Substitutions in a minibinder against a Streptomyces acyl carrier protein

The target is an acyl carrier protein from Streptomyces.

Target sequence: MSKDITIDDLRRIIARGLGVEGEDGLEGDLLDRSFEDLGLDSLAVMETAAVLQREFGIVIPDDELFDTDTPRALLDRARSVAASAG

Starting binder sequence: SRMRPSLEGAAEYISAPQFKISPKMVDVLRGGSSYHKFGPQGGLLYNIREAARNDPSFKPIVLDILRRFKNFPELREKYPEVYEEVVKLIEEIQ

The two are predicted to dock like this:
Amino acid sequence: MSKDITIDDLRRIIARGLGVEGEDGLEGDLLDRSFEDLGLDSLAVMETAAVLQREFGIVIPDDELFDTDTPRALLDRARSVAASAG
Amino acid sequence: SRMRPSLEGAAEYISAPQFKISPKMVDVLRGGSSYHKFGPQGGLLYNIREAARNDPSFKPIVLDILRRFKNFPELREKYPEVYEEVVKLIEEIQ
Repeated sequence: MSKDITIDDLRRIIARGLGVEGEDGLEGDLLDRSFEDLGLDSLAVMETAAVLQREFGIVIPDDELFDTDTPRALLDRARSVAASAG
Repeated sequence: SRMRPSLEGAAEYISAPQFKISPKMVDVLRGGSSYHKFGPQGGLLYNIREAARNDPSFKPIVLDILRRFKNFPELREKYPEVYEEVVKLIEEIQ
């Protein structure tokens, strides 16, 4: 990655944007639960995208962003975008 | 819960210079495709309308979001029905 971004950094940012910070954040099996099961909506996903853009310069196109159904899928997409950034 | 940060984030995301409206974003606006969290009523327009309805302090940022969408030429040119929904919602809220 061109920035000093770790998987834990991305997980923390995504958890904050999705509003699941706190004791359990996106730990363990929470990464694989659907946004629907977590009670999250398009606004939470857009907030996460805004944080990724602002803090890391990671820009996920909206068609790719809204193809993600779980925090893990969003994390993987963000890592993929970061790896190909230029 | 965290409605204001989410509204602010949405406004920030769509205001980025590289942001472009895709067919998927149009589906998210309408809630017609199952963007998986609420079924047909899980769309962005529904959620921000409800936010402004439930708490009028959100009206200014909701209107900002709506006006930003209204001002994308691609929305009016390619998705006139969605464009009209946005315009009607602005009129309803302001």

All structures and binding effects described here are computed predictions, not measurements.

1. The binder's Leu7, in helix 1, rests against target Leu43. Does the L7V variant hold on to the target more tightly than the starting design?

Result: Seemingly not; its predicted grip stays similar. The shorter valine hardly reaches target Leu43. Binder Tyr13 loses its hydrogen bonds to the target backbone, while the backbones of binder Gly42 and Leu44 gain bonds to target Ser42, so losses and gains may cancel. The starting design remains the parent sequence, on which the next design is built.

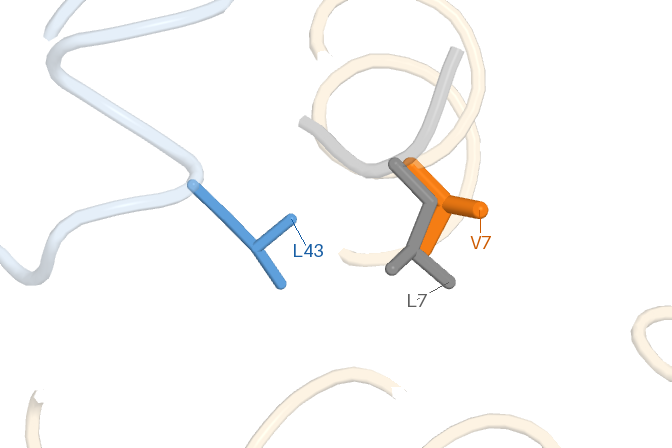
L7V beside target Leu43, with the old side chain gray, the new one orange and the target blue. These views use one predicted model apiece and draw its polar contacts as dashes; only those that persist from model to model count as bonds in the text.

2. The binder's His36 lies in a loop and only grazes target Glu36. What consequence do you predict for target engagement from H36D?

Result: Probably stronger engagement, by the prediction. Asp36 makes just as little contact, and binder Arg2 loses touch with target Gly19, so the contacts do not explain the gain. H36D joins the parent sequence.

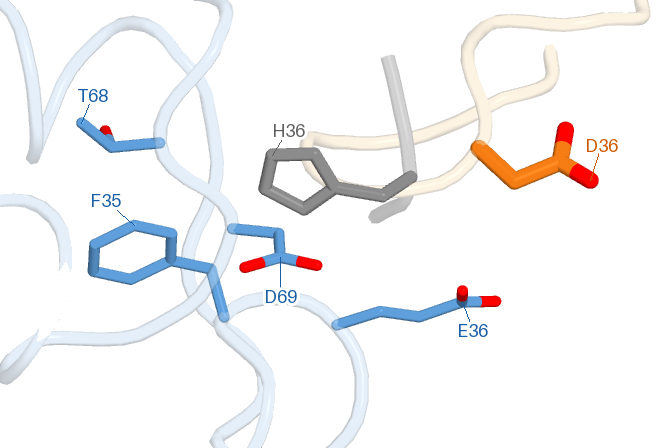
H36D with target Phe35, Glu36, Thr68 and Asp69.

3. In the same loop, binder Phe38 lies against target Asp41, Ser42 and Phe66. After the F38R substitution, does binding go down?

Result: No, it is predicted to stay level. Arg38 finds no lasting partner, but binder Tyr35 gains hydrogen bonds to target Thr68 and the backbone of target Leu65. The ring at position 38 appears dispensable. The parent sequence is unchanged.

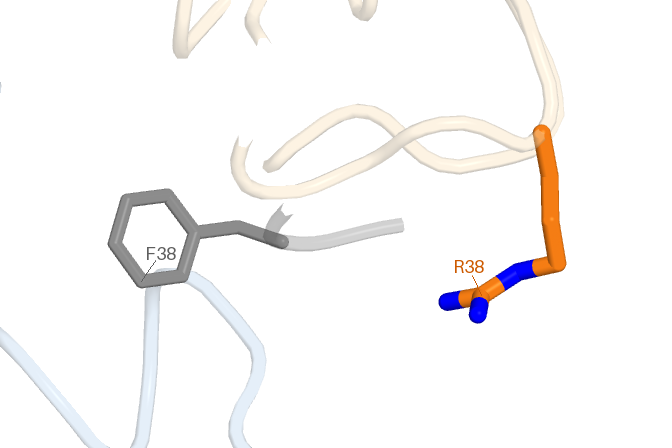
F38R, with the old binder laid onto the new pose and no target residue near enough to draw.

4. Binder Ala10, in helix 1, touches target Met46, and binder Tyr35, in a loop, leans on target Phe66. What happens to binding when the binder carries both A10L and Y35R?

Result: Binding is expected to deteriorate. Leu10 reaches target Leu43 as well as Met46, but Arg35 makes no stable contact, and binder Glu12 and Tyr13 part from target Ala50 and Leu65, respectively. Crowding at position 10, loss of the ring at 35, or both could be responsible. Neither substitution is kept.

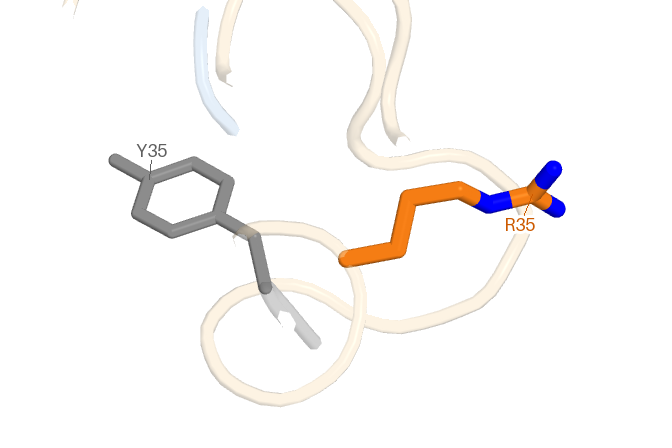
Y35R, with the old binder overlaid on the new pose and no target residue within drawing range.

5. Binder Phe38 still meets target Asp41, Ser42 and Phe66. How is the thermodynamic favourability of binding affected by F38Y, which adds a hydroxyl to the ring?

Result: As computed, it is essentially unaffected. Tyr38 sits against target Phe35, Asp41, Val45 and Phe66 and hydrogen-bonds to the backbone of target Thr68. That these contacts bring no clear benefit suggests that little depends on this side chain. The parent sequence keeps Phe38.

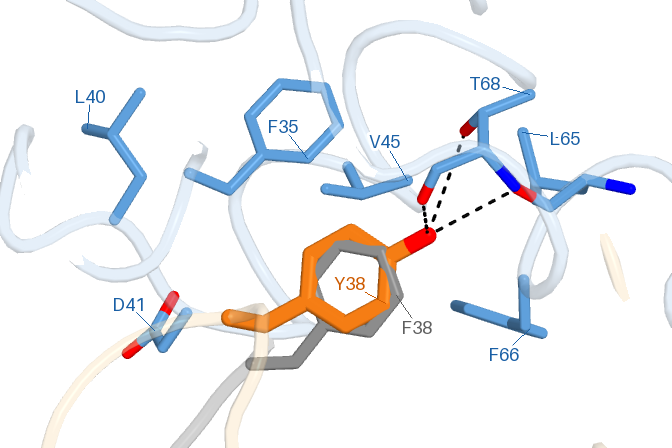
F38Y among target residues including Phe35, Asp41, Val45, Phe66 and Thr68.

6. Binder Ala10 meets target Met46 with only a methyl group for a side chain. Does A10I make the binder bind better?

Result: No, it is predicted to bind far worse. Ile10 touches both Leu43 and Met46 of the target, but although some contacts form elsewhere, binder Leu7, Glu12 and Met25 come away from target Leu43, Ala50 and Phe66, respectively. A bulky, branched residue probably disturbs the seating of helix 1, which would also fit the design containing A10L. Ala10 stays.

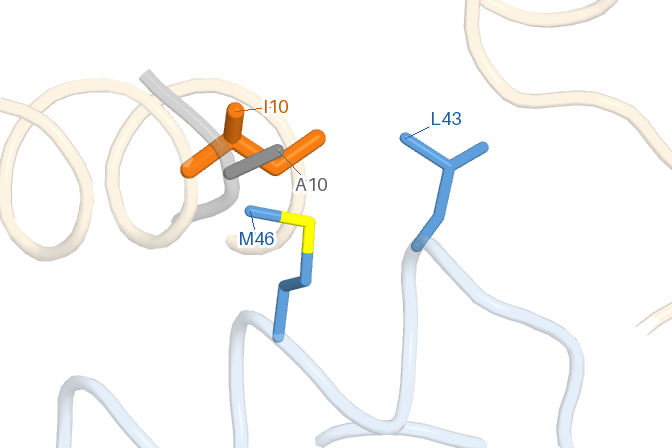
A10I with target Leu43 and Met46.

7. Ser1, at the binder's amino terminus, brushes target Gly17, Leu18, Gly19, Ala44 and Glu47. Does the S1Y variant hold on to the target more tightly?

Result: Seemingly not; its modelled grip loosens. Tyr1 keeps only a faint contact with target Gly19, and new contacts from binder Tyr35 and Asp36 to target Ser42 do not compensate. The large ring may fit poorly where serine sits, though such light contacts are thin evidence. S1Y is dropped.

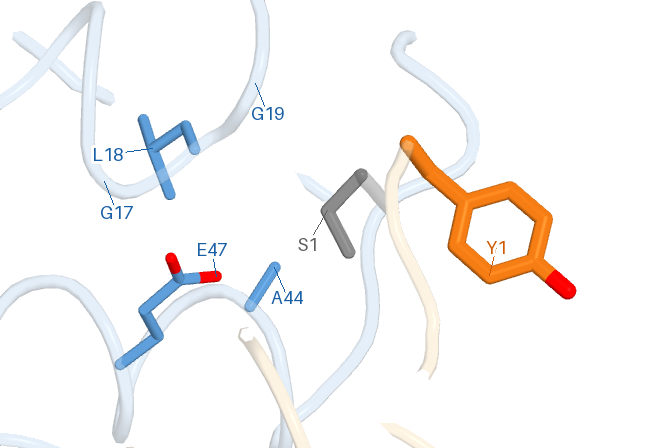
S1Y with target Gly17, Leu18, Gly19, Ala44 and Glu47.

8. Binder Ser6, in helix 1, touches target Leu43 and hydrogen-bonds to target Glu47, while binder Phe38 rests on target Asp41, Ser42 and Phe66. What consequence do you predict for target engagement from S6R together with F38R?

Result: Stronger engagement is predicted. Arg6 forms a salt bridge with target Glu47, hydrogen-bonds to the backbone of target Gly17 and Leu18, and lies along target Leu43 and Ala44. Binder Arg2 also pairs with Glu47 and bonds to the backbone of target Arg16, whereas Arg38 only skims the surface. Since F38R alone is neutral in design 3, S6R probably supplies the gain, its long, positive side chain serving both an acid and the carbonyls at the end of a target helix. Both substitutions enter the parent sequence.

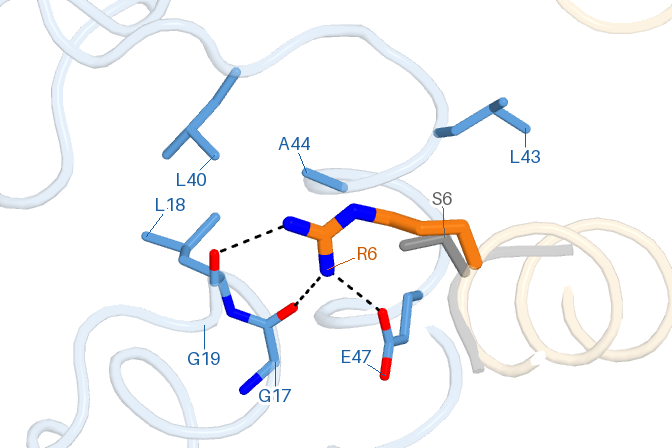
S6R with target residues including Gly17, Leu18, Leu43, Ala44 and Glu47.

9. Binder Ile14, in helix 1, scarcely reaches target Met46. After the I14W substitution, does binding go down?

Result: Yes, predicted binding falls sharply. Trp14 does settle against target Met46, but the backbone of binder Ser22 loses its hydrogen bond to target Asp62. That seems too little to explain so large a drop; the bulky indole may also strain the binder's own packing. Ile14 stays.

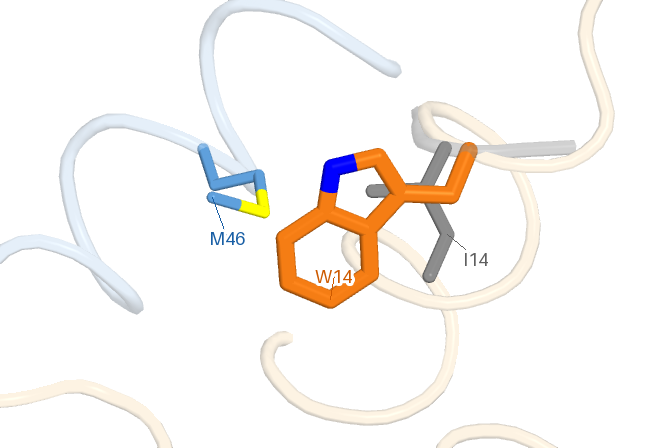
I14W beside target Met46.

10. In helix 1, binder Leu7 contacts target Leu43, and binder Gly9 lies just within reach of target Met46, Glu47 and Ala50. What happens to binding when the binder carries L7M and G9D?

Result: Binding is expected to deteriorate greatly. Met7 keeps the Leu43 contact. Asp9 gains a salt bridge to target Arg54 but presses against target Ala50 and the like-charged Glu47, and binder Ile48 loses target Leu43. Repulsion and crowding at position 9 are plausible causes, although this design cannot separate the two substitutions. Both are discarded.

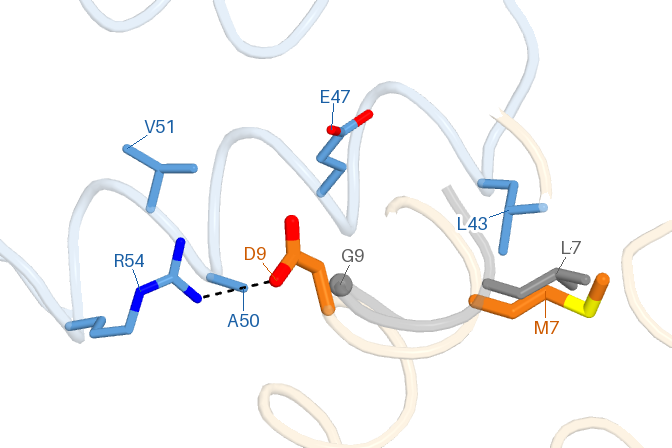
G9D and L7M with target Leu43, Glu47, Ala50, Val51 and Arg54.

11. Binder Val28, in helix 2, sits against the ring of target Phe66. How is the thermodynamic favourability of binding affected by V28A?

Result: It goes down in the prediction. Ala28 still touches target Phe66, but probably covers less of this hydrophobic ring than valine does. Binder Arg2 also loses its bond to the backbone of target Arg16. The parent sequence keeps Val28.

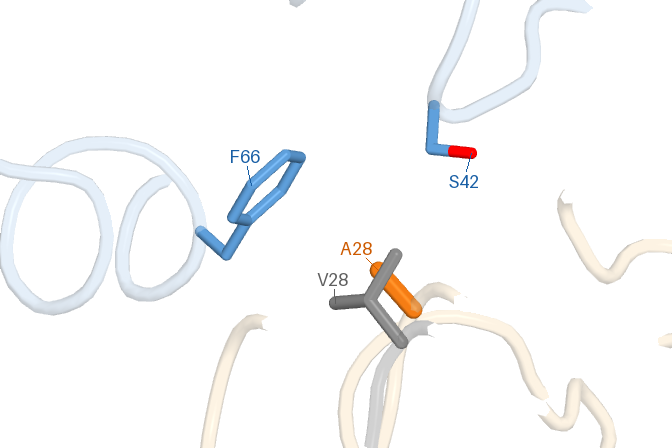
V28A with target Ser42 and Phe66.

12. In the current parent sequence, binder Tyr35 contacts target Ser42 and Phe66. Does Y35F, which removes its hydroxyl, make the binder bind better?

Result: No, computed binding stays about the same. The phenylalanine keeps those contacts and adds the target's Phe35, Asp41 and Val45. The hydroxyl appears unnecessary when a ring remains to meet this largely nonpolar patch. Y35F is not carried forward.

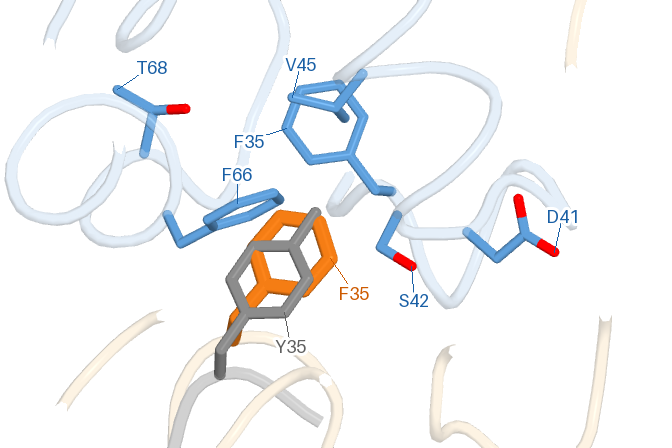
Y35F with target Phe35, Asp41, Ser42, Val45, Phe66 and Thr68.

13. Y35W puts a larger aromatic group where binder Tyr35 meets target Ser42 and Phe66. Does this variant hold on to the target more tightly?

Result: Seemingly not; its predicted grip stays similar. Trp35 covers the same target residues as the phenylalanine in design 12 and adds a hydrogen bond to the backbone of target Thr68. The site seems to accept different aromatic rings without rewarding extra size. Tyr35 stays.

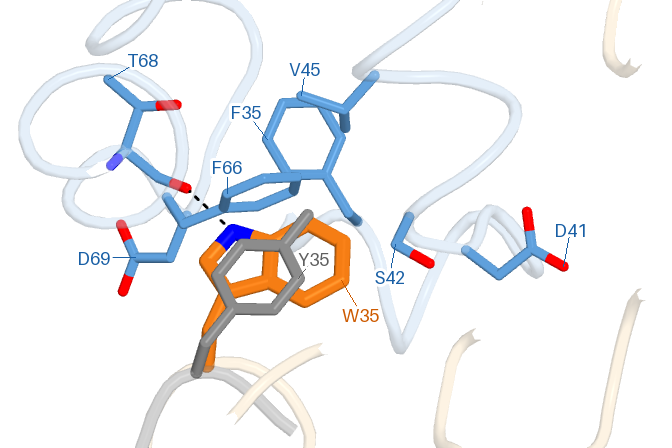
Y35W among target residues including Phe35, Ser42, Val45, Phe66 and Thr68.

14. Binder Arg38 makes only glancing contact with target Glu36, Leu40 and Asp41. What consequence do you predict for target engagement from R38Q?

Result: Probably no change in modelled engagement. Gln38 has no persistent contact with the target, while binder Tyr35 and Asn47 pick up target Asp41. A positive charge at position 38 appears to matter little, despite the acids nearby. The parent sequence keeps Arg38.

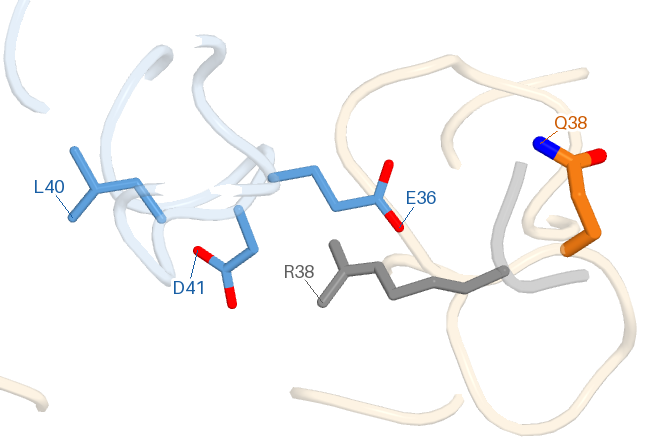
R38Q with target Glu36, Leu40 and Asp41.

15. Binder Glu12, in helix 1, lies across target Ala50 and Arg54 and forms a salt bridge with the latter. After the E12D substitution, does binding go down?

Result: Yes, it is predicted to go down. Asp12 preserves the salt bridge but no longer reaches target Ala50. Binder Tyr13 loses its bond to the backbone of target Ile60, and binder Phe19 leaves target Asp62. Charge alone seems insufficient: the extra methylene of glutamate may let the pair form without shifting its neighbours. Glu12 stays.

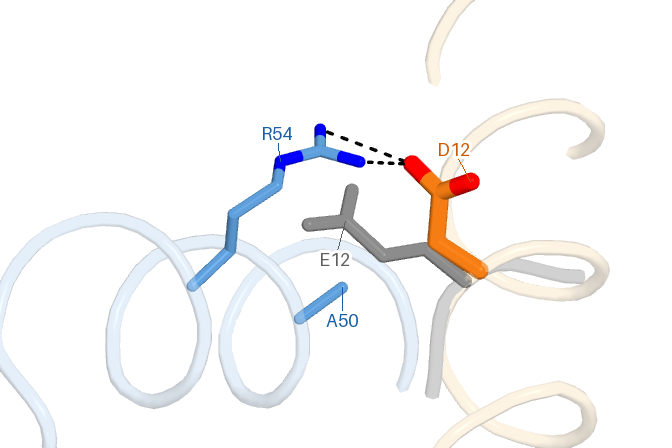
E12D with target Ala50 and Arg54.

16. Binder Asn47, in helix 3, has only a slight contact with target Asp41. What happens to binding when the binder carries N47L?

Result: Binding is predicted to improve. Leu47 fits against target Asp41 and Leu43, with no contacts changing elsewhere. Replacing a little-used amide with a hydrophobic side chain probably buries target Leu43 more fully, alongside binder Leu44 and Ile48. N47L joins the parent sequence.

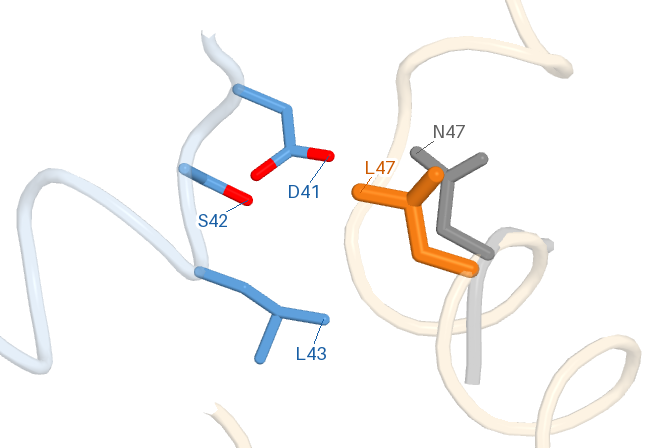
N47L with target Asp41, Ser42 and Leu43.

17. Binder Gln18, in the loop after helix 1, touches target Val59. How is the thermodynamic favourability of binding affected by Q18M?

Result: It is about the same in the prediction. Although methionine might seem a natural partner for valine, Met18 forms no lasting contact with the target. The Val59 contact therefore appears to contribute little. The parent sequence keeps Gln18.

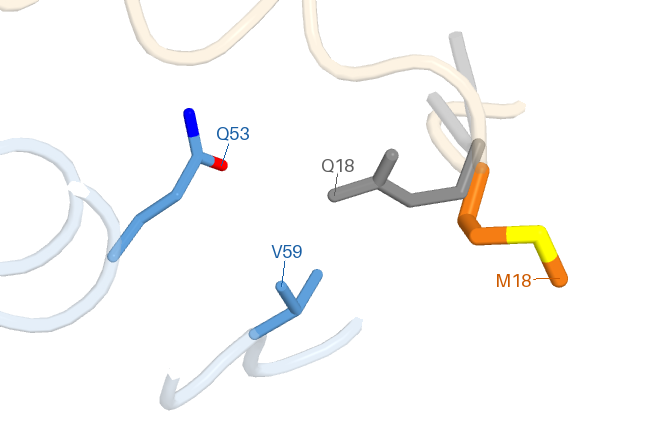
Q18M with target Gln53 and Val59.

18. Binder Tyr35 rests on target Phe66 in the current parent sequence. Does Y35M make the binder bind better?

Result: No, it is predicted to bind worse. Met35 reaches target Ser42, Val45 and Phe66, so contact as such is not lacking. Given that phenylalanine and tryptophan are tolerated here, a flat, rigid ring probably suits this patch better than a flexible chain. Y35M is dropped.

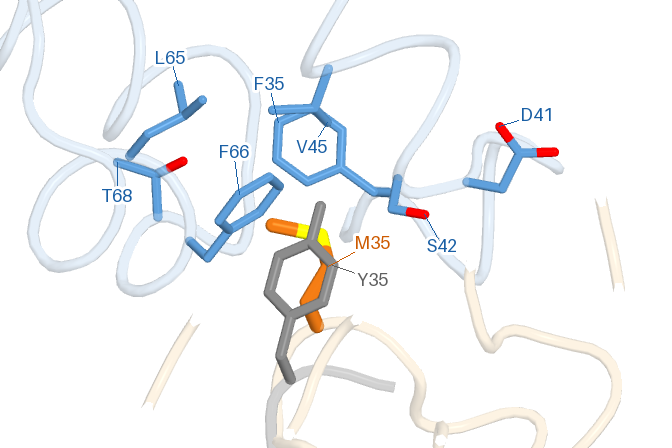
Y35M among target residues including Ser42, Val45, Leu65 and Phe66.

The best design overall is design 16, which carries S6R, H36D, F38R and N47L. It is predicted to bind far better than the starting design, and its interface is modelled with confidence.

Final binder sequence: SRMRPRLEGAAEYISAPQFKISPKMVDVLRGGSSYDKRGPQGGLLYLIREAARNDPSFKPIVLDILRRFKNFPELREKYPEVYEEVVKLIEEIQ

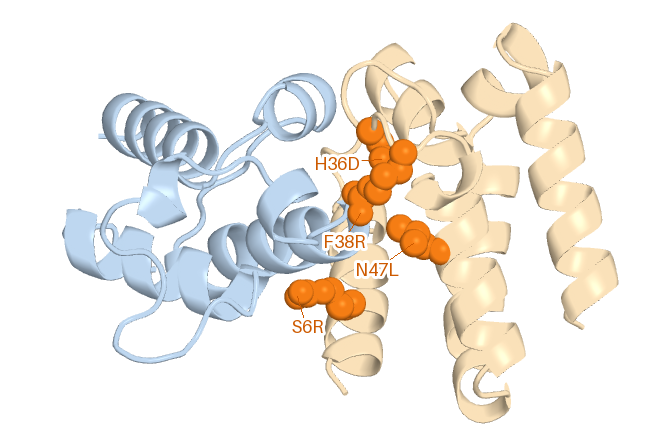
The whole final complex, with the target pale blue, the binder pale orange and the side chains that differ from the start as orange spheres.

The predictions favor a binder that covers the target's hydrophobic Leu43, Met46 and Phe66. Binder Met3, Leu7, Leu44, Leu47 and Ile48 gather around target Leu43, where leucine at 47 does better than asparagine. Binder Ala10, Met25 and Leu44 meet target Met46. Binder Lys24, Met25, Val28 and Tyr35 cover target Phe66, with valine preferred to alanine at 28 and an aromatic ring preferred at 35.

Around these patches, the predictions favor charged side chains with enough reach: arginine at binder position 6 for target Glu47 and the nearby backbone, and glutamate at 12 for target Arg54. Aspartate is favored over histidine at binder position 36, for no evident structural reason. Binder Tyr13 and Ser22 hydrogen-bond to target Asp62, and binder Lys24 pairs with target Asp67, though no design tests these residues. Binder position 38 accepts varied side chains, position 7 accepts valine, and position 18 accepts methionine.

The predictions disfavor added bulk at binder positions 10 and 14, shorter side chains at 12 and 28, tyrosine at 1 and loss of the ring at 35. An acid at binder position 9, beside target Glu47, is also suspect, although it is seen only together with L7M.